# Side-chain changes in a minibinder against a DUF503 protein

The target is a DUF503 domain-containing protein from Bacillota.

Target sequence: MFIYLLEVELLLEDCYSLKDKRRIIRSILDYARNQLKISSCEISNHDTYNLTRLGFVTISNQRNLAKDMLEQWLERIISYYPVQLQHYIIEER

Starting binder: QAAEALASLVDLRPGTRERILKAQTRFLAKGEDREEARRLFDAGDTKGLIALFERLAEENPDQPAFRMFAFVLSQ

In silico complex, binder last:
Amino acid sequence: MFIYLLEVELLLEDCYSLKDKRRIIRSILDYARNQLKISSCEISNHDTYNLTRLGFVTISNQRNLAKDMLEQWLERIISYYPVQLQHYIIEER
Amino acid sequence: QAAEALASLVDLRPGTRERILKAQTRFLAKGEDREEARRLFDAGDTKGLIALFERLAEENPDQPAFRMFAFVLSQ
Repeated sequence: MFIYLLEVELLLEDCYSLKDKRRIIRSILDYARNQLKISSCEISNHDTYNLTRLGFVTISNQRNLAKDMLEQWLERIISYYPVQLQHYIIEER
Repeated sequence: QAAEALASLVDLRPGTRERILKAQTRFLAKGEDREEARRLFDAGDTKGLIALFERLAEENPDQPAFRMFAFVLSQ
């Protein structure tokens, strides 16, 4: 059993209110939960309108599948949303 | 900044790293050049992005990030 964590810190482009932030964050988190079936949340920076730290966790009986899923998810977040990658961690737990 | 971004991505598979870097080109320029980069990225026009960042590199020789991203996109 392999458990992988992705933590990602994102700067939100052209985002000037917590309302705009919540819309983007909700879309990212809901996609992870509903389409990828992975656990997700905002970890920190809740009160900062243009910065967020998100966490994602997945489990698999195949190490490479868990890691590759999170790498592909990282790529999709960065490519599909108007966000800049500031920092990330992918770790086995 | 661009060098630090590249260094932070070395543990990712090369295809994934390159696609993340390509997406970051949407935000590297300012003003109308940023809007143009966004349009070119959304259209999948990689050649247009390369040409844009080559021009920006010529216009801004003190900002090596433009040349670096033009090179990365060319791979």

All structures and effects on binding described here are computer predictions, not measurements.

## The loop after helix 1 and the acidic contacts

Mutant 1 combines L12M, R13I and R34W and scores far below the starting design, which remains the running best. In the start, the binder's loop residue Leu12 packs against target Glu71, Leu74 and Tyr88. Binder Arg13 forms a salt bridge with target Asp68, and Arg34, in helix 3, pairs with target Glu13 and Asp14. The mutant has no reliable bound structure; replacing both arginines with uncharged side chains is a plausible cause.

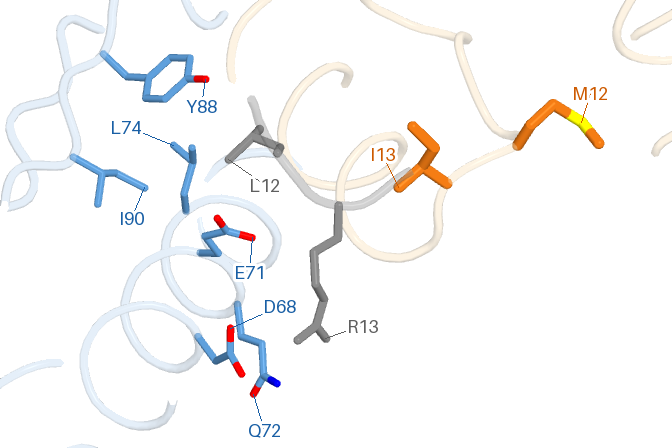
L12M and R13I overlaid on the earlier pose near target Asp68, Glu71, Leu74 and Tyr88, with old side chains gray, new ones orange and target residues blue. Here and below, any dashes link polar atoms that lie close in one sampled model; some don't hold up in repeat predictions, and the text doesn't count them.

With E4S, T16N and R34K, mutant 2 ranks far worse, and its placement is uncertain. Binder Glu4 has no stable contact to lose, and Thr16, in helix 2, only grazes target Glu71 and Glu75. Lysine keeps the charge at position 34, so the contacts offer no clear explanation.

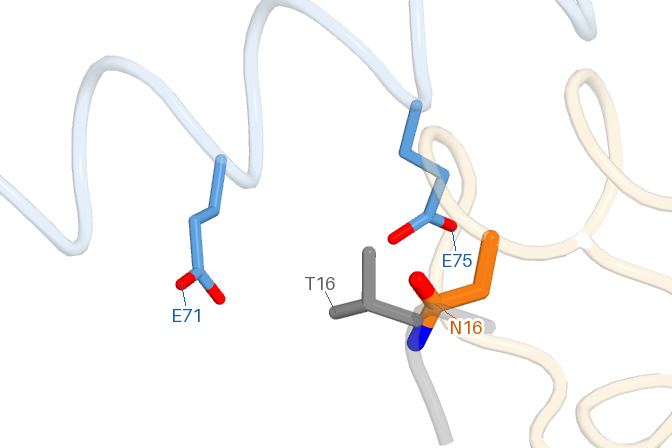
T16N superimposed on the earlier pose beside target Glu71 and Glu75.

Computed binding goes down sharply for mutant 3, which carries D11N, R13M and R19D. Binder Asp11 is marginal to the interface, but Arg19, in helix 2, packs against target Glu75 and forms a salt bridge with it. Aspartate there would face a like charge, while methionine cannot preserve the ion pair at position 13. Either could explain why no dependable complex emerges.

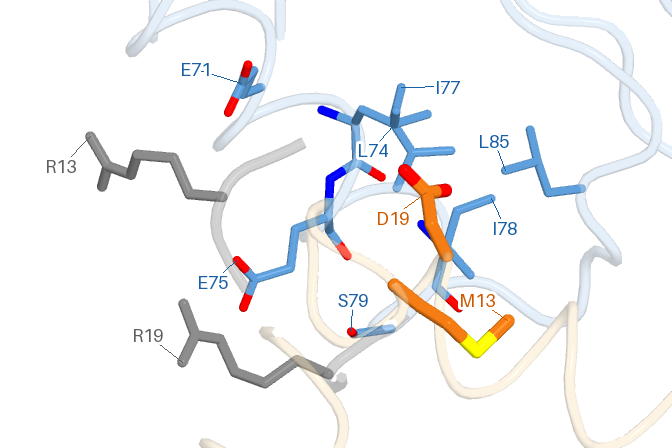
R13M and R19D overlaid on the earlier pose, with target Glu71, Leu74 and Glu75.

Mutant 4 introduces L12Y, I20Y and Q24F and scores far below the running best. Binder Leu12 and Ile20 both rest on target Leu74, and Gln24 lies loosely by target Ile78 and the strand from Val83 to Leu85. The added aromatic rings may crowd this surface, though the modelled complex is too uncertain to show it.

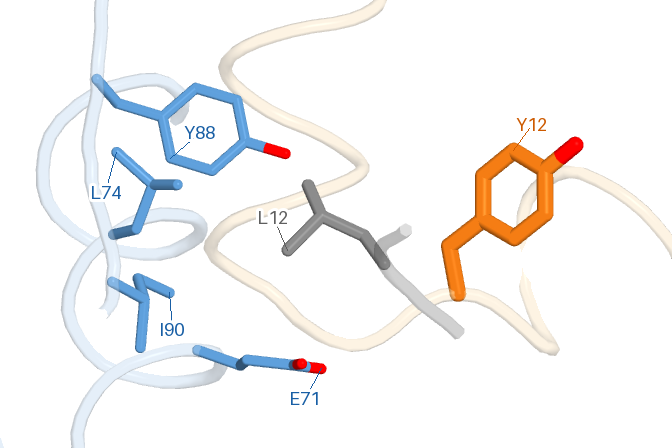
L12Y placed on the earlier pose among target Glu71, Leu74, Tyr88 and Ile90.

## Helix 1 and its neighbours

S8L, D11N and T46A leave mutant 5 ranking about the same, and they are not retained. Leucine keeps the backbone hydrogen bond from binder Ser8 to target Tyr88 and adds packing there. Binder Asn11 stays peripheral, and position 46 stays off the interface.

Elsewhere, binder Ala5 gains contact with target His87, and Gln24 bonds to the backbone of target Val83 and Leu85. Meanwhile binder Leu12, Arg26 and Arg34 lose their links to target Leu74, Ile78 and Glu13, respectively, so gains and losses may cancel. Since D11N is tolerated here, the arginine changes are the likelier cause in mutant 3.

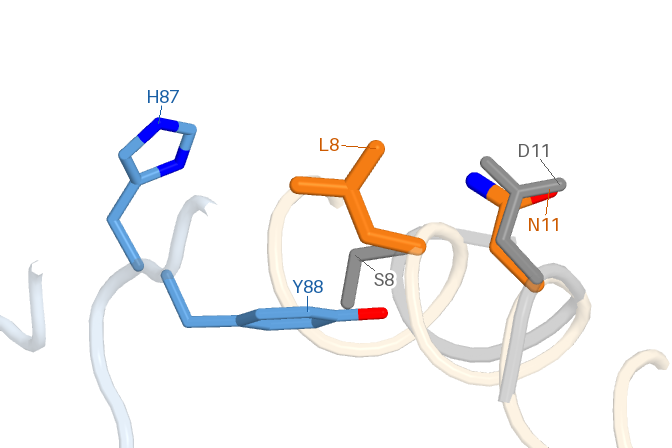
S8L and D11N with target His87 and Tyr88.

Mutant 6, bearing L9W, T16R and R26Q, ranks far worse and has no convincing binding mode. Binder Leu9 lightly touches target Leu85 and Tyr88, where tryptophan may be too large. Binder Arg26, in helix 2, hydrogen-bonds to the backbone of target Ile78, Ser79 and Tyr81, which the shorter glutamine may not reach. Arginine at 16 could complement the nearby target acids, but any benefit is hidden in this combination.

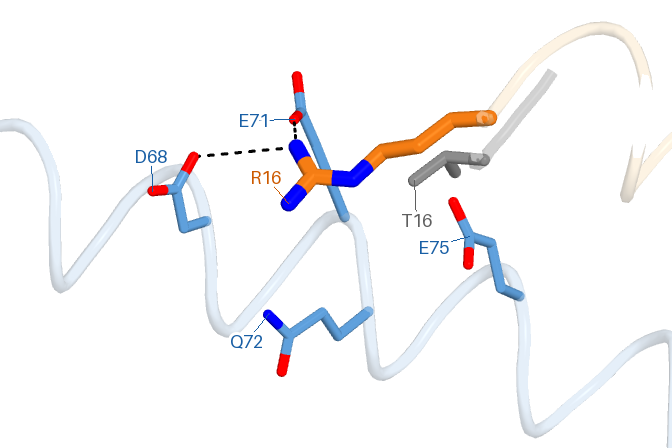
T16R near target Asp68, Glu71, Gln72 and Glu75.

## The face of helix 2

For mutant 7, the changes are D11L, A23E and R26P, and computed binding goes down steeply. Binder Ala23 sits against target Ile78 and Ser79, a spot that may not admit a longer, charged side chain. Proline at 26 removes the arginine's hydrogen-bond donors and tends to break helices. The structure is too doubtful to separate these effects.

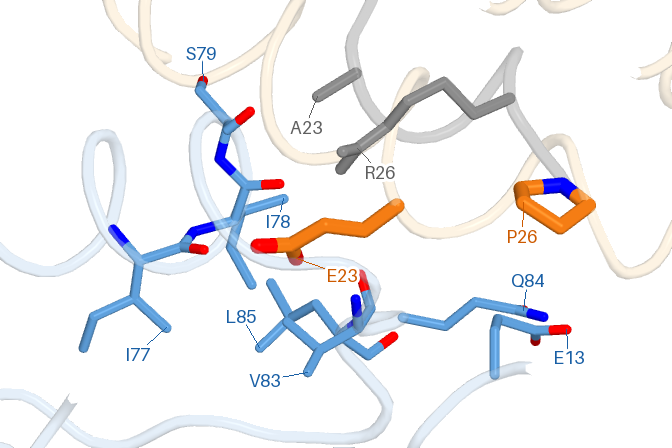
A23E and R26P overlaid on the earlier pose near target Ile78, Ser79 and Val83.

Mutant 8 joins L9V, I20A and F41Y and scores far below the running best, without a trustworthy pose. Alanine probably leaves a gap where binder Ile20 packs on target Leu74 and Glu75. Valine also shortens position 9, and tyrosine adds a hydroxyl where binder Phe41, in helix 3, meets target Ser79.

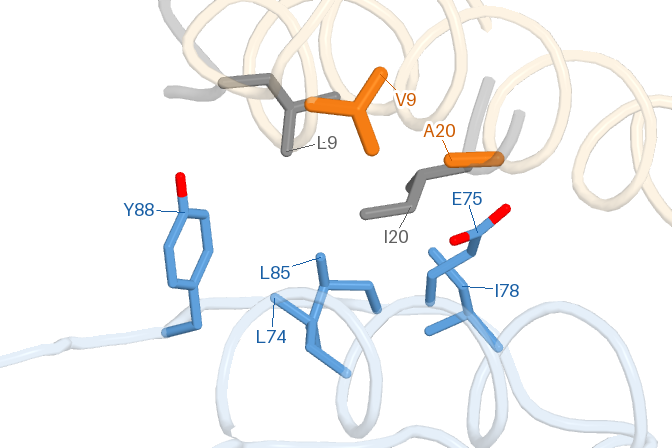
I20A and L9V with target Leu74, Glu75, Ile78, Leu85 and Tyr88.

A23P, R26I and F27Y make mutant 9 rank far worse. In the running best, binder Phe27 packs against target Glu13, Pro82, Val83 and Gln84, and tyrosine retains that ring. Proline within helix 2 and the loss of polar donors at 26 are more drastic, and more likely explain the lack of a settled complex.

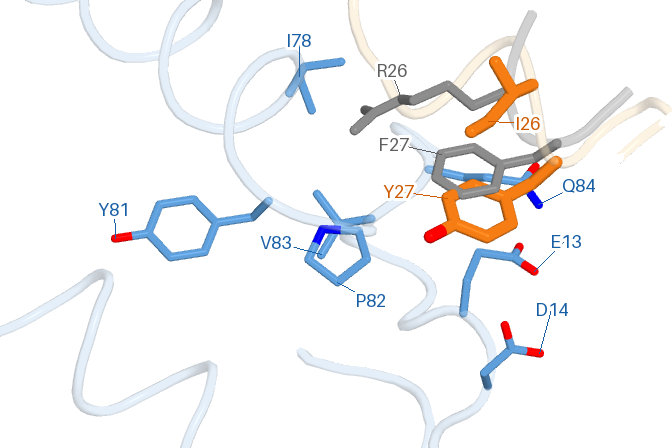
F27Y and R26I superimposed on the earlier pose near target Glu13, Ile78 and Tyr81 to Gln84.

Mutant 10 carries A5G, T16N and R34K, and it too scores far below the running best, with uncertain docking. Binder Ala5 makes no lasting contact, although glycine could loosen helix 1. The other two changes recur from mutant 2, suggesting that at least one is unfavorable without revealing which.

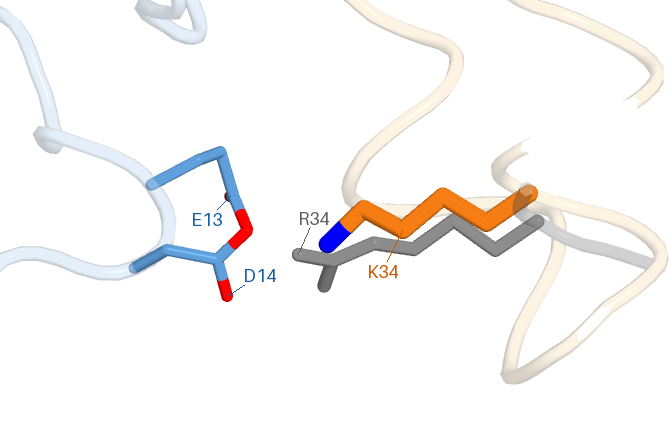
R34K overlaid on the earlier pose beside target Glu13 and Asp14.

## Both ends of helix 2

Mutant 11, with L9F, R13S and F27R, shows a large drop in computed binding. Serine gives up the salt bridge to target Asp68, arginine replaces the ring lying against target Pro82 to Gln84, and phenylalanine enlarges binder position 9. No credible complex is predicted, so each remains a possible cause.

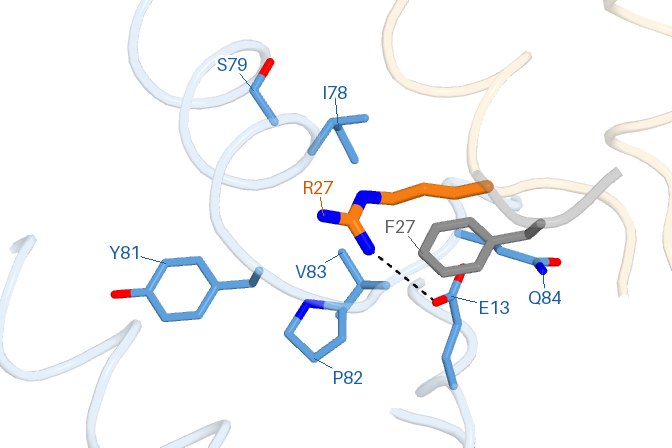
F27R near target Glu13, Pro82, Val83 and Gln84.

R13Y, I20T and R34N place mutant 12 far below the running best, again without a reliable pose. Both binder arginines lose the charge that suits their acidic partners. Threonine keeps the branching of binder Ile20 but is smaller and more polar, probably a poorer match for target Leu74.

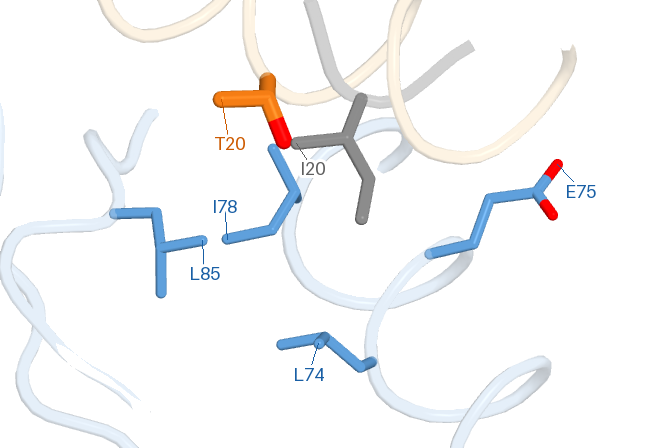
I20T laid on the earlier pose with target Leu74, Glu75, Ile78 and Leu85.

Mutant 13 combines L9M, Q24D and R26Y and ranks far worse, its orientation unresolved. Methionine is a mild substitution in helix 1. Aspartate at 24, however, brings a charge close to target Ile78 and Leu85, and tyrosine is unlikely to reproduce the bonds from binder Arg26 to the target backbone.

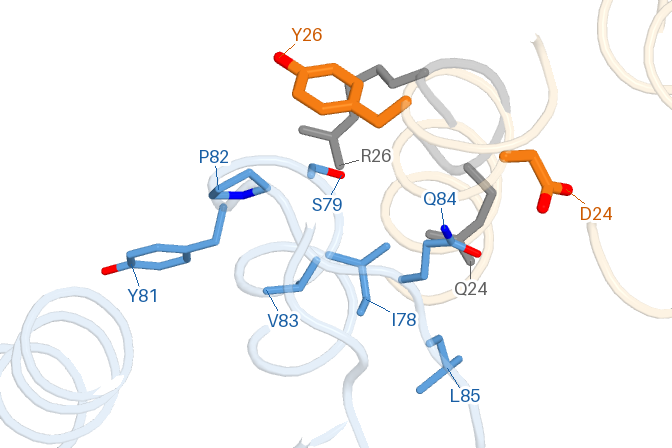
Q24D and R26Y overlaid on the earlier pose near target Ile78, Ser79 and Tyr81 to Leu85.

Mutant 14 carries A3V, F27Y and A65G and scores above the starting design, becoming the running best. Binder Tyr27 keeps the packing on target Glu13, Val83 and Gln84, gives up Pro82, and adds a hydrogen bond to the Val83 backbone. Binder positions 3 and 65 have no steady target contact before or after, so the tyrosine is the likeliest contributor, though it is not tested alone. The gain comes despite binder Arg26 losing its bond to target Tyr81 and Arg34 its salt bridge to target Asp14. It also suggests that mutant 9 suffers from its other changes.

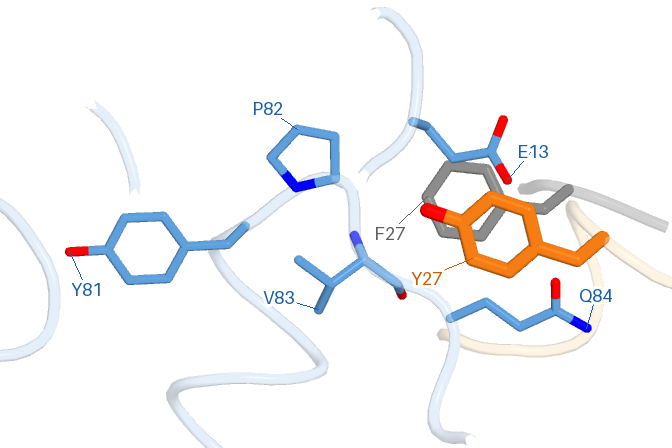
F27Y with target Glu13, Pro82, Val83 and Gln84.

Adding A2E, T16I and E18Y gives mutant 15, whose computed binding goes up markedly; it becomes the running best. Where binder Thr16 only brushes the target, isoleucine packs against target Glu71, Gln72 and Glu75. These polar residues have nonpolar stems, which plausibly suit isoleucine better than the asparagine or arginine tried earlier.

Binder Arg13 also gains a backbone hydrogen bond to target Glu71. Binder Glu2 touches target Gln86 less than alanine does, and position 18 remains without a stable contact. The contacts point to T16I, although no mutant isolates it.

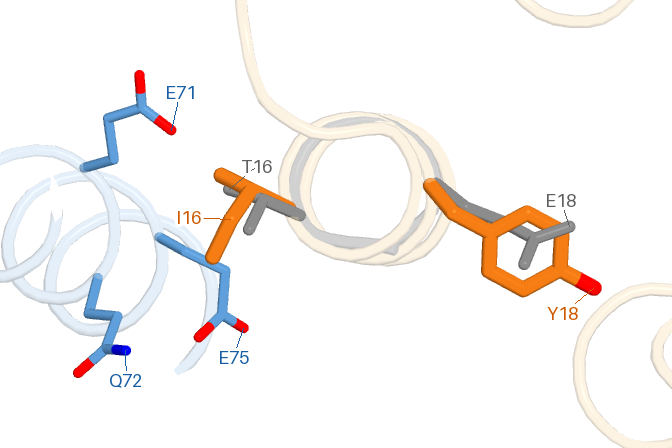
T16I and E18Y with target Glu71, Gln72 and Glu75.

## The rim and the strand edge

With V3A, R26K and P64E, mutant 16 scores level with the running best, and the changes are not kept. Binder Arg26 now only skims target Tyr81 and Pro82, and lysine makes no persistent contact. Binder positions 3 and 64 stay off the interface. Arginine at 26 thus appears dispensable in this background, as does valine at 3.

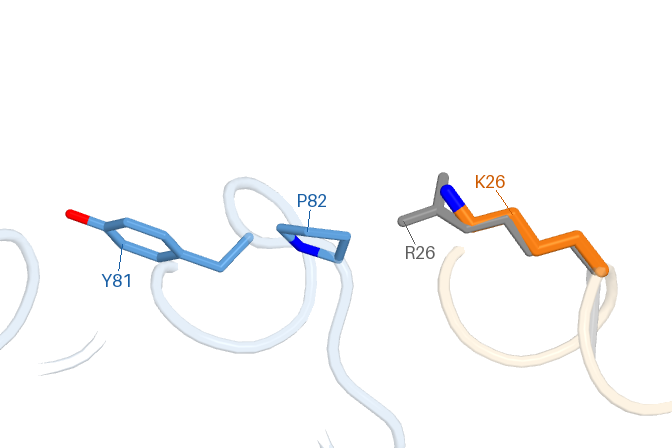
R26K beside target Tyr81 and Pro82.

Mutant 17 introduces E2R, R19Q and A23G and ranks far worse, with no dependable bound structure. Binder position 2 has little contact to lose. Glutamine cannot keep the salt bridge from binder Arg19 to target Glu75, while glycine removes the methyl group facing target Ile78 and Ser79 and may destabilize helix 2.

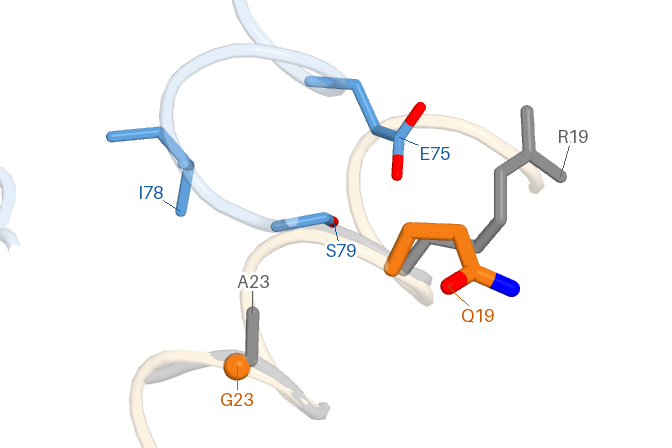
R19Q and A23G overlaid on the earlier pose with target Glu75, Ile78 and Ser79.

Q1L, S8T and Q24H put mutant 18 far below the running best. Binder Leu1 gains a backbone hydrogen bond to target Gln84. Thr8 keeps the packing and backbone bond to target Tyr88 but lacks the additional hydrogen bond that Ser8 makes in the running best.

Binder Gln24 packs on target Ile78 and Gln84 and bonds to the backbone of Val83 and Leu85. Histidine packs on Ile78 and Leu85 instead and loses the Val83 bond. Binder Ala5 and Ala23 also lose contact with target His87 and Ser79, respectively. A poorer fit along the strand may explain the drop.

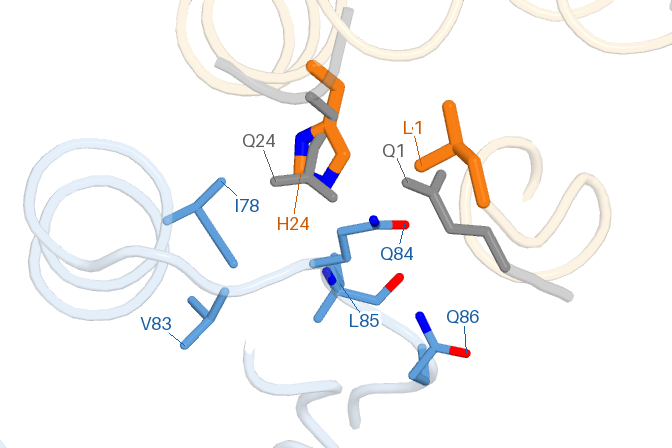
Q24H and Q1L with target Ile78 and Val83 to Gln86.

## The interface as a whole

The best design overall is mutant 15, which carries A2E, A3V, T16I, E18Y, F27Y and A65G. It ranks far better than the start and has a confidently predicted interface.

Final binder: QEVEALASLVDLRPGIRYRILKAQTRYLAKGEDREEARRLFDAGDTKGLIALFERLAEENPDQPGFRMFAFVLSQ

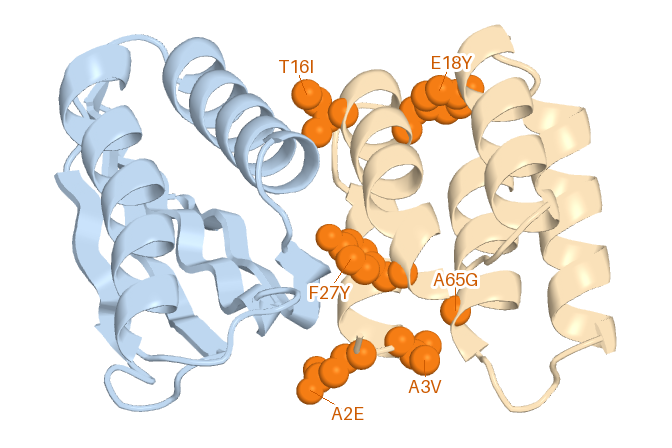
The final complex, with the target pale blue, the binder pale orange and side chains that differ from the start as orange spheres.

Because the changes come in groups, the preferences at single positions are inferences. Along the target helix, the predictions favor aliphatic binder residues: Leu12 against Glu71 and nearby Tyr88, Ile16 against Glu71, Gln72 and Glu75, Ile20 against Leu74, and a small Ala23 against Ile78 and Ser79. They favor positive charges alongside, with binder Arg13 pairing with target Asp68 and Glu71, and Arg19 with target Glu75.

At the target strand, they favor packing combined with hydrogen bonding. Binder Tyr27 bonds to the backbone of target Val83, Gln24 to that of Val83 and Leu85, and Ser8 to target Tyr88. Binder Ala5 and Leu9 add packing on target His87 and Tyr88. Binder Arg26 and Arg34 lie outside the main final contacts.

The predictions argue against removing the charge at binder position 13 or 19, shrinking or enlarging Ile20, replacing Gln24, crowding Ala23, or putting proline or glycine in the contact face of helix 2.